Side-chain changes in a minibinder against peptide deformylase

The starting design is a helical minibinder of 84 residues that sits against a gammaproteobacterial peptide deformylase mainly through its second helix. All structures and outcomes described here are computational predictions, and none comes from an experiment.

Target sequence: MAERAMVYEPDSILRKKADPVSDFGDEFQQLVDDMFETMYANKGCGLAAPQIGIGLQVSVIDLGEEPANPFVIVNPEIIERTGIHNMEAGCLSVPGAFAAVERSATVRVKAQDRFGKPFEIGGDGLLAECLQHEIDHLNGVLFIDHLQPVKKQMVQNKSRKFRRKNKLG

Starting binder sequence: HAYERIRRRLREAERIAKEVHNSWQAQALLNRVRYYLSRSERGEMDYERFLEEVLGIVQHINQNMGEDPEEFRRELERLLREVQ

The two are predicted to dock like this:
């Protein structure tokens, strides 16, 4: 288990649609373990593989809530969504900046676990926010893409300054 | 009983932090502190990992509470040592 290097906006890997996972063997299991280690080392609550330079449809999540804490989503698809919820968001790949983002209030997701077994997970609150945020990453979408252009530019500038000051990436 | 004192102190800090912090990521990190505390009570978490994670989040919370940061940190460290 090893910490992987973070990828930061505007790196192009963050903008590519990730490939489905089809091989759940030992190499993939090591990737998942490394992703958890990387997430915890960076004090994150979710991490998508593109954020460490890997173009695969897998994310690791730990929201500190029951029942599925922590967990993995592989090849996820949102199959239901309702309502509207607005909440401030940040991202490990856009460090040092936050902004309010509109999301669906509830979602239901079908996915595979780390061994390729199908499951469904869904709800509201932090879980809905996290699932939408992480699935966006797998489609090359960052939370800043939901912002008005002037606000997006402000967030990008703030994050670039933060990275330079803290010697990140 | 030691865990309950720690929980009570952290719930107070969390209440204040939620009034200042509105990002869902920050809220998830505070939830993780509660979860780590619960896991530690059940013997399901490495003590050193538990301390490192909880203290990191407490330092973040402390910056936003308006309390004396050093005094709050020392108090929580003392309480966390009692569960060792």
């Amino acid at each position: 288990m090893a910490e992987r290097a973070m990828v930061y906006e505007p790196d192009s890997i963050l903008r590519k649609k990730a490939d489905p996972v089809s091989d759940f063997g030992d190499e993939f299991q090591q990737l998942v373990d490394d992703m958890f280690e990387t997430m915890y080392a960076n004090k994150g609550c979710g991490l998508a593989a593109p954020q460490i330079g890997i173009g695969l449809q897998v994310s690791v999540i730990d929201l500190g809530e029951e029942p599925a804490n922590p967990f993995v989503i592989v090849n996820p698809e949102i199959i239901e969504r309702t309502g509207i919820h607005n909440m401030e968001a940040g991202c490990l790949s856009v460090p040092g900046a936050f902004a309010a983002v509109e999301r669906s209030a509830t979602v239901r997701v079908k996915a595979q676990d780390r061994f390729g077994k199908p499951f469904e997970i869904g709800g509201d609150g932090l879980l809905a926010e996290c699932l939408q945020h992480e699935i966006d990453h797998l489609n090359g979408v960052l939370f800043i893409d939901h912002l008005q252009p002037v606000k997006k530019q402000m967030v990008q500038n703030k994050s670039r300054k933060f990275r330079r000051k803290n010697k990140l990436g | 009983h030691a865990y309950e004192r720690i929980r009570r102190r952290l719930r107070e800090a969390e209440r204040i932090a939620k009034e200042v912090h509105n990002s869902w990521q920050a809220q998830a990190l505070l939830n993780r502190v509660r979860y780590y505390l619960s896991r530690s009570e059940r013997g399901e978490m490495d003590y050193e990992r538990f301390l490192e994670e909880v203290l990191g989040i407490v330092q973040h919370i402390n910056q936003n509470m308006g309390e004396d940061p050093e005094e709050f940190r020392r108090e929580l460290e003392r309480l966390l040592r009692e569960v060792q």

Near the start of helix 2, binder W24 nestles among target C45, M87, A89, E129, C130 and H133, while its backbone hydrogen-bonds to that of target E88. Around it, binder S23 meets target E88 and F98, Q25 hydrogen-bonds to the backbone of target G90, Q27 rests on target M87 and L126, and A28 lies against target C45 and L63. Further along, binder N31 hydrogen-bonds to target E65, R32 forms a salt bridge with target D62, and Y35 covers target G64. From helix 3, binder E53 pairs with target K43. Each mutant changes binder residues in the running best, initially this design, and is judged against it.

(1) Q25->S/N31->S/R32->Y is predicted to be very harmful. The mutant cannot be placed reliably on the target, so any explanation rests on the old contacts. Serine is probably too short to reach target G90 as Q25 does, and tyrosine lacks the charge with which R32 engages target D62. The three changes cannot be weighed separately.

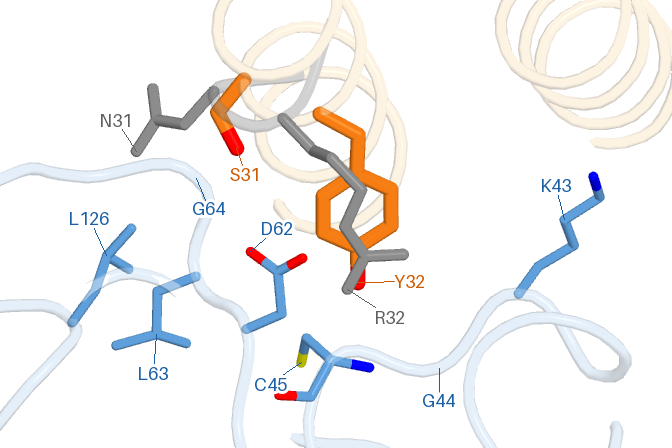
R32->Y and N31->S, with the mutant laid onto the earlier pose, showing old side chains in gray, new ones in orange, and target residues including G44, D62 and G64 in blue. In every panel, a dashed line is a polar contact in that particular model; only those that persist from model to model count as bonds in the text.

(2) For W24->V/A28->W/R49->V, the prediction is harmful. No dependable binding arrangement emerges. Valine would fill little of the space that W24 occupies between target M87 and H133, while tryptophan may be too large for the place of A28 against target C45 and L63. Binder R49 has no lasting target contact to lose.

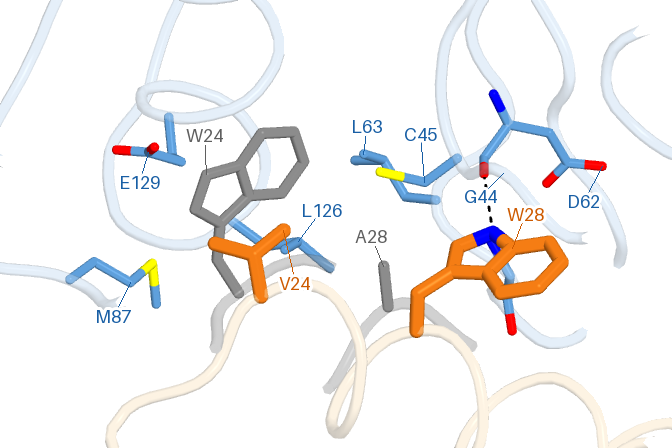
W24->V and A28->W near target C45, L63, M87 and E129.

(3) The mutant Q25->L/N31->F/R42->M is predicted to be strongly harmful. Its position on the target is uncertain. Hydrophobic side chains cannot reproduce the hydrogen bonds from Q25 to target G90 and from N31 to target E65, which may account for the loss. Binder R42 only grazes target E66 beforehand.

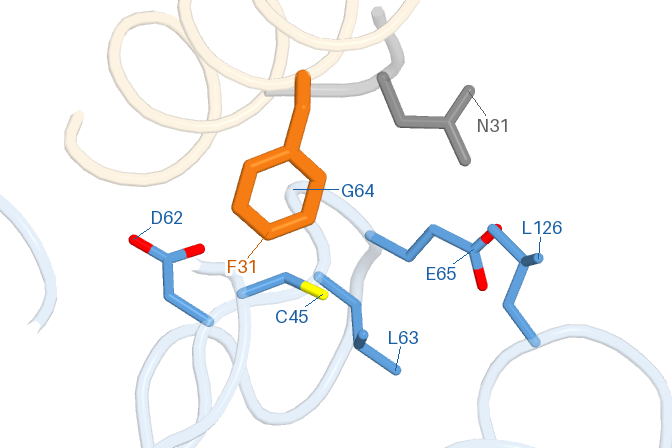
N31->F, with the mutant laid onto the earlier pose, beside target L63, G64 and E65.

(4) Together, N22->H/R32->T/E52->P are predicted to be harmful. The binder settles into a different pose. T32 touches target Y40 and hydrogen-bonds to its backbone, but lacks the arginine's bonds to target G44 and D62. H22 loses the asparagine's faint contact with target M87 and E88. Binder position 52 stays off the interface, although proline there could distort helix 3.

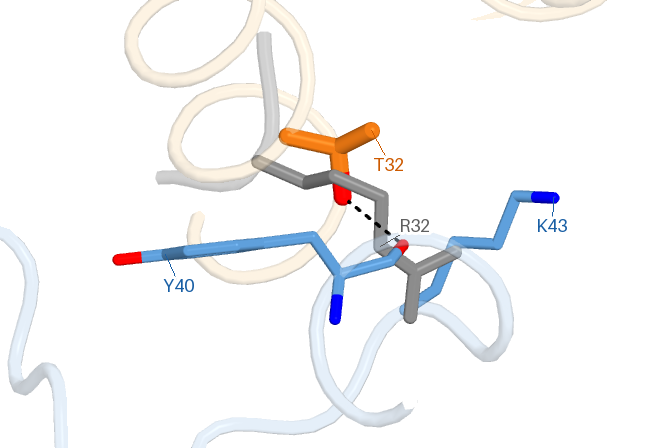
R32->T near target Y40 and K43, with the old binder laid onto the new pose.

(5) Y35->R/Q63->F/R73->E is predicted to be very helpful, and all three changes enter the running best. Where Y35 lay on target G64, R35 forms a salt bridge with target D62 and leans against E66, bringing positive charge to an acidic loop. Binder F63 reaches target F162 and N166, giving helix 3 an aromatic contact that the glutamine lacked. Binder position 73 makes no stable contact in either form. Both new interactions plausibly contribute, but neither is tested alone here.

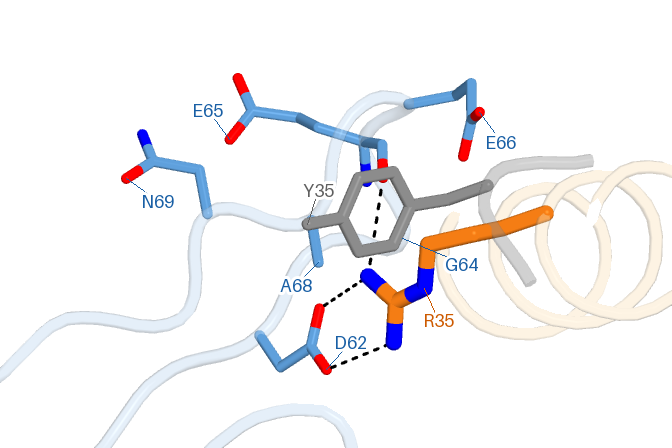
Y35->R beside target D62, G64, E65 and E66.

(6) The prediction for N22->R/S23->T/I57->A is very harmful. R22 remains as peripheral as the asparagine, T23 adds target A89 and F98 to the serine's contact with E88, and A57 gives up a glancing contact with target K43. Elsewhere, binder H21 gains target F98 and R32 gains target G64, but R32 loses its salt bridge to target D62, and N31 loses its hold on target L63 and G64. Helix 2 may therefore be seated less well, despite the added packing.

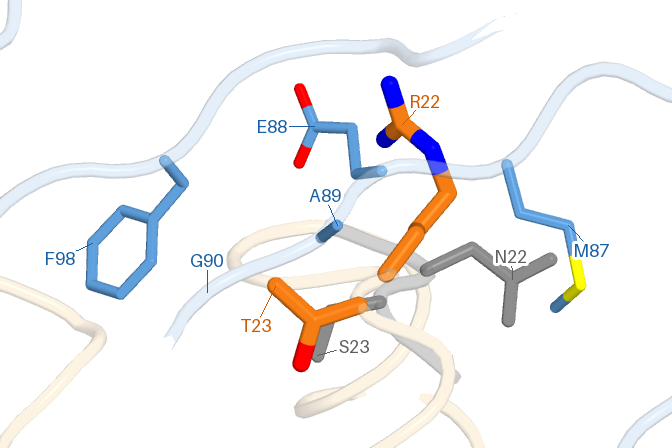
S23->T and N22->R near target M87, E88, A89 and F98.

(7) On its own, I57->Q is predicted to be strongly harmful. Both side chains merely brush target K43, so the local contacts do not explain the result. Further away, binder N31 and R32 lose hydrogen bonds to the backbones of target L63 and D62, respectively, R32 gains target G64, and F63 leaves target N166. One inference, consistent with the alanine in mutant 6, is that a bulky hydrophobic residue here keeps the binder's helices aligned.

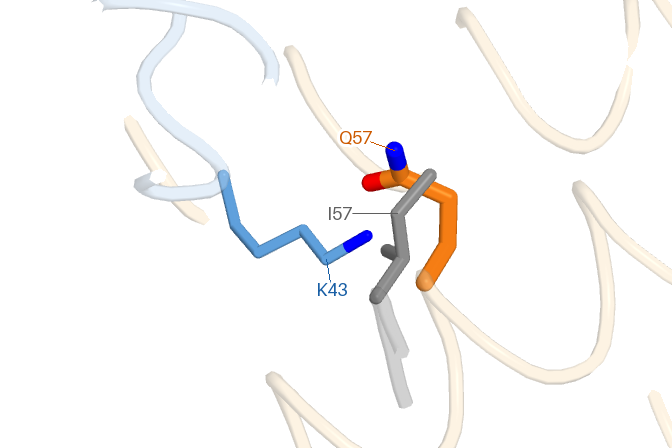
I57->Q next to target K43.

(8) H21->K is predicted to be very harmful. Lysine lies against target E88, which the histidine only skims, and binder F63 loses contact with target N166. These small differences leave so large an effect unexplained. Placing a positive residue beside a negative one evidently does not guarantee a better design.

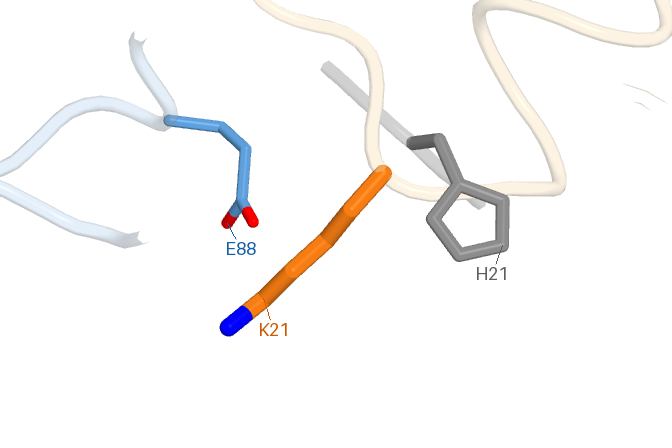
H21->K next to target E88.

(9) The single change Q27->R is predicted to be harmless, with no clear gain, and is not carried forward. Arginine keeps the glutamine's contact with target L126 and adds M87. Both side chains have an aliphatic stem that can rest on these hydrophobic residues, which may be why the different tip matters little.

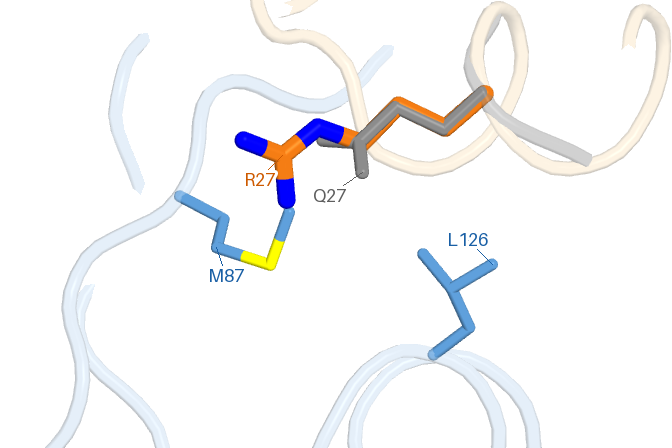
Q27->R beside target M87 and L126.

(10) Combining Q25->I/N31->S/R32->N is predicted to be very harmful. I25 keeps target A89 and G90 and gains F98, but loses target C45 and the hydrogen bond to G90. S31 bonds to the backbone of target E65 instead of L63. N32 still bonds to the backbone of target D62, without the salt bridge or the contacts with target Y40 and G44. New contacts from binder N22 to target N86, M87 and E88 do not compensate. As in mutant 1, losing long polar side chains is a plausible cause.

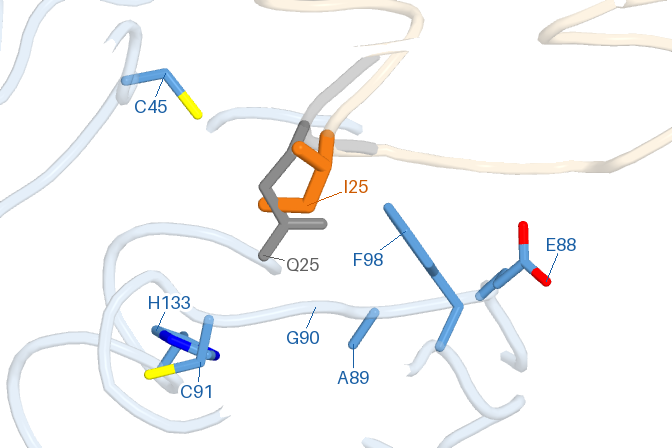
Q25->I among target C45, A89, G90 and F98.

(11) With R35->P, the predicted effect is strongly harmful. The complex can no longer be modelled with confidence. Proline cannot supply the salt bridge to target D62 and is unlikely to reach E66. It also lacks the backbone NH needed for helical hydrogen bonding, so the damage could reflect a distorted helix 2 as well as lost charge.

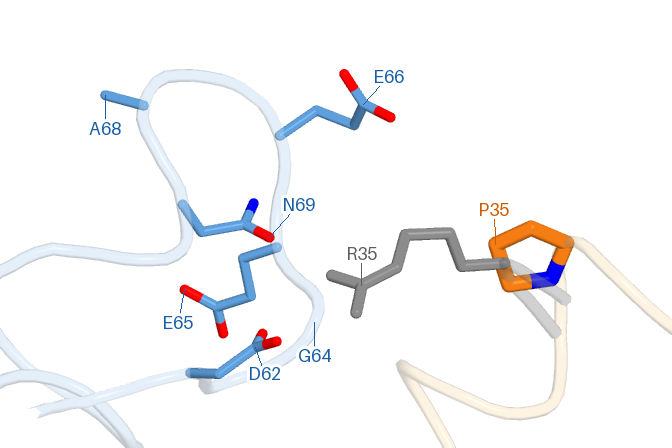
R35->P near target D62, G64 and E66.

(12) R5->E/H21->N/N31->H is predicted to be harmless but no improvement, leaving the running best as it is. Binder position 5 stays clear of the target, and N21 skims target E88 as the histidine does. H31 trades the hydrogen bond to target L63 for contact with E65, while keeping G64. That bond thus appears dispensable, and position 21 seems to accept a small neutral residue more readily than lysine.

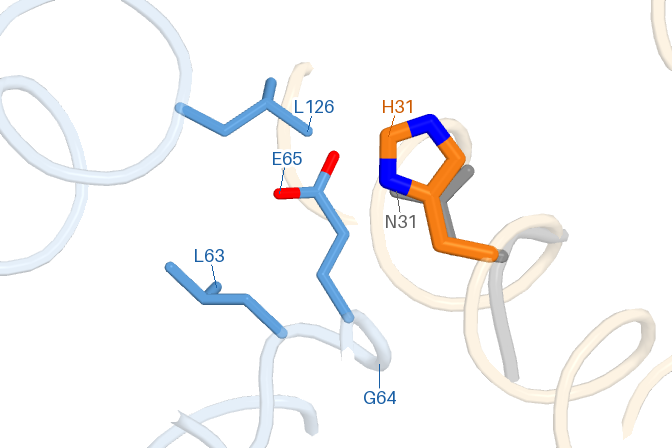
N31->H beside target L63, G64 and E65.

(13) The changes L29->F/R42->L/F63->W are predicted to be very harmful. No trustworthy placement is found. Binder L29 lies at the edge of target K43 and G44, and F63 fits against target F162 and N166, so larger rings at either position might crowd the interface or the binder's own core. Binder R42 has no persistent target contact in the running best. Which change is responsible remains open.

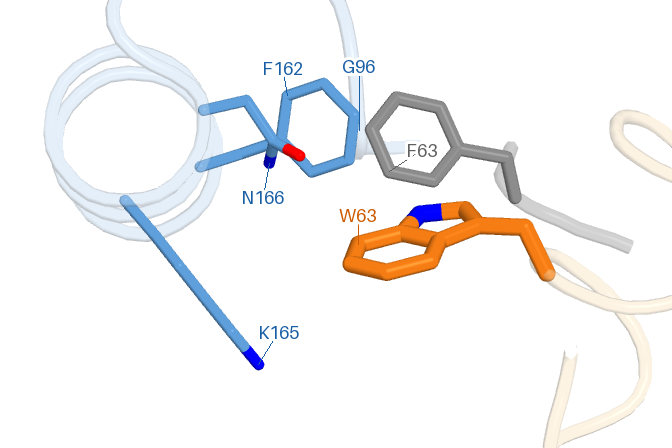
F63->W near target G96, F162, K165 and N166.

(14) By itself, S23->N is predicted to be helpful, and it joins the running best. Asparagine preserves the serine's contact with target E88 and adds a hydrogen bond to it. Neighbouring binder N22 now rests on target M87 and hydrogen-bonds to the backbones of N86 and E88. The longer amide probably helps secure the binder loop along this target strand. Mutant 10 shows the same N22 contacts, so they are not sufficient alone.

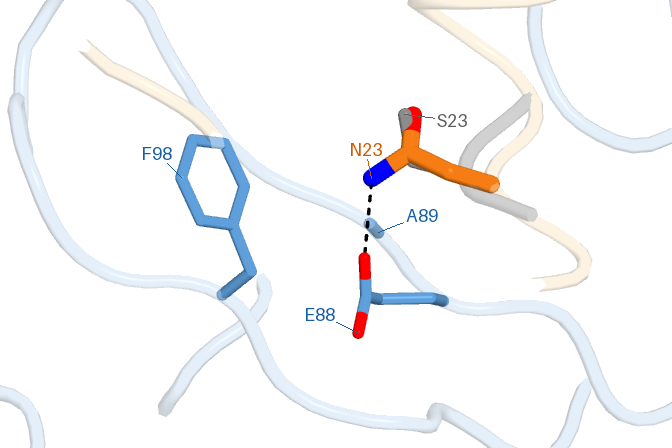
S23->N beside target E88, A89 and F98.

(15) For N23->Y/Q25->I/A28->W, the prediction is strongly harmful. The mutant has no well-defined position on the target. It replaces the amides that hydrogen-bond to target E88 and G90 and, like mutant 2, puts tryptophan where alanine fits against target C45 and L63. Lost bonds and crowding may both contribute.

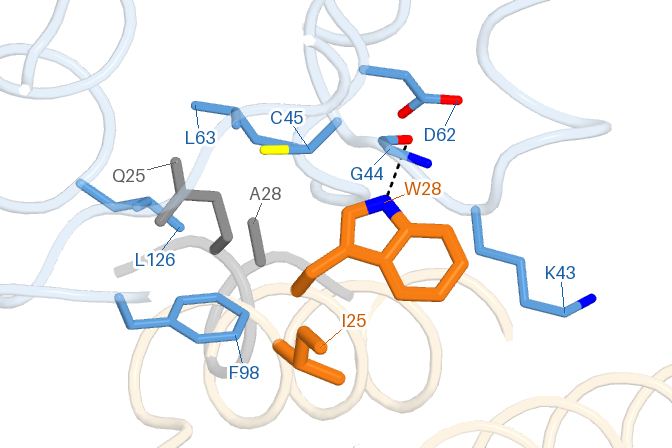
A28->W and Q25->I near target C45, L63 and F98.

The best design overall is mutant 14, which carries S23->N/Y35->R/Q63->F/R73->E. It is predicted to be far better than the start, and its interface is modelled with confidence.

Final binder sequence: HAYERIRRRLREAERIAKEVHNNWQAQALLNRVRRYLSRSERGEMDYERFLEEVLGIVQHINFNMGEDPEEFERELERLLREVQ

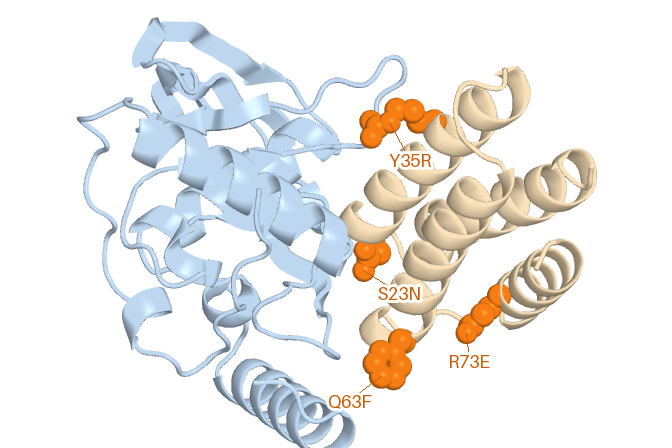
The whole final complex, with the target in pale blue, the binder in pale orange, and side chains that differ from the start as orange spheres.

The predictions favor a binder whose helix 2 presents a large aromatic, W24, between target M87 and H133, an amide, Q25, to the backbone of target G90, and a small residue, A28, against target C45 and L63. Long, positive side chains, R32 and R35, suit the acidic loop around target D62. On the flanks, the amides of binder N22 and N23 hold the target strand from N86 to E88, binder H60 bonds to the backbone of target K43, and the ring of binder F63 meets target F162. Most of these preferences are inferred from contacts and combined changes, while positions 23 and 35 also have support from single changes.

Binder positions 27 and 31 appear to tolerate arginine and histidine, respectively. The predictions disfavor proline within helix 2, lysine at 21 and glutamine in place of I57. Less directly, they argue against shortening W24 or R32, removing the amide of Q25, and adding bulk at A28.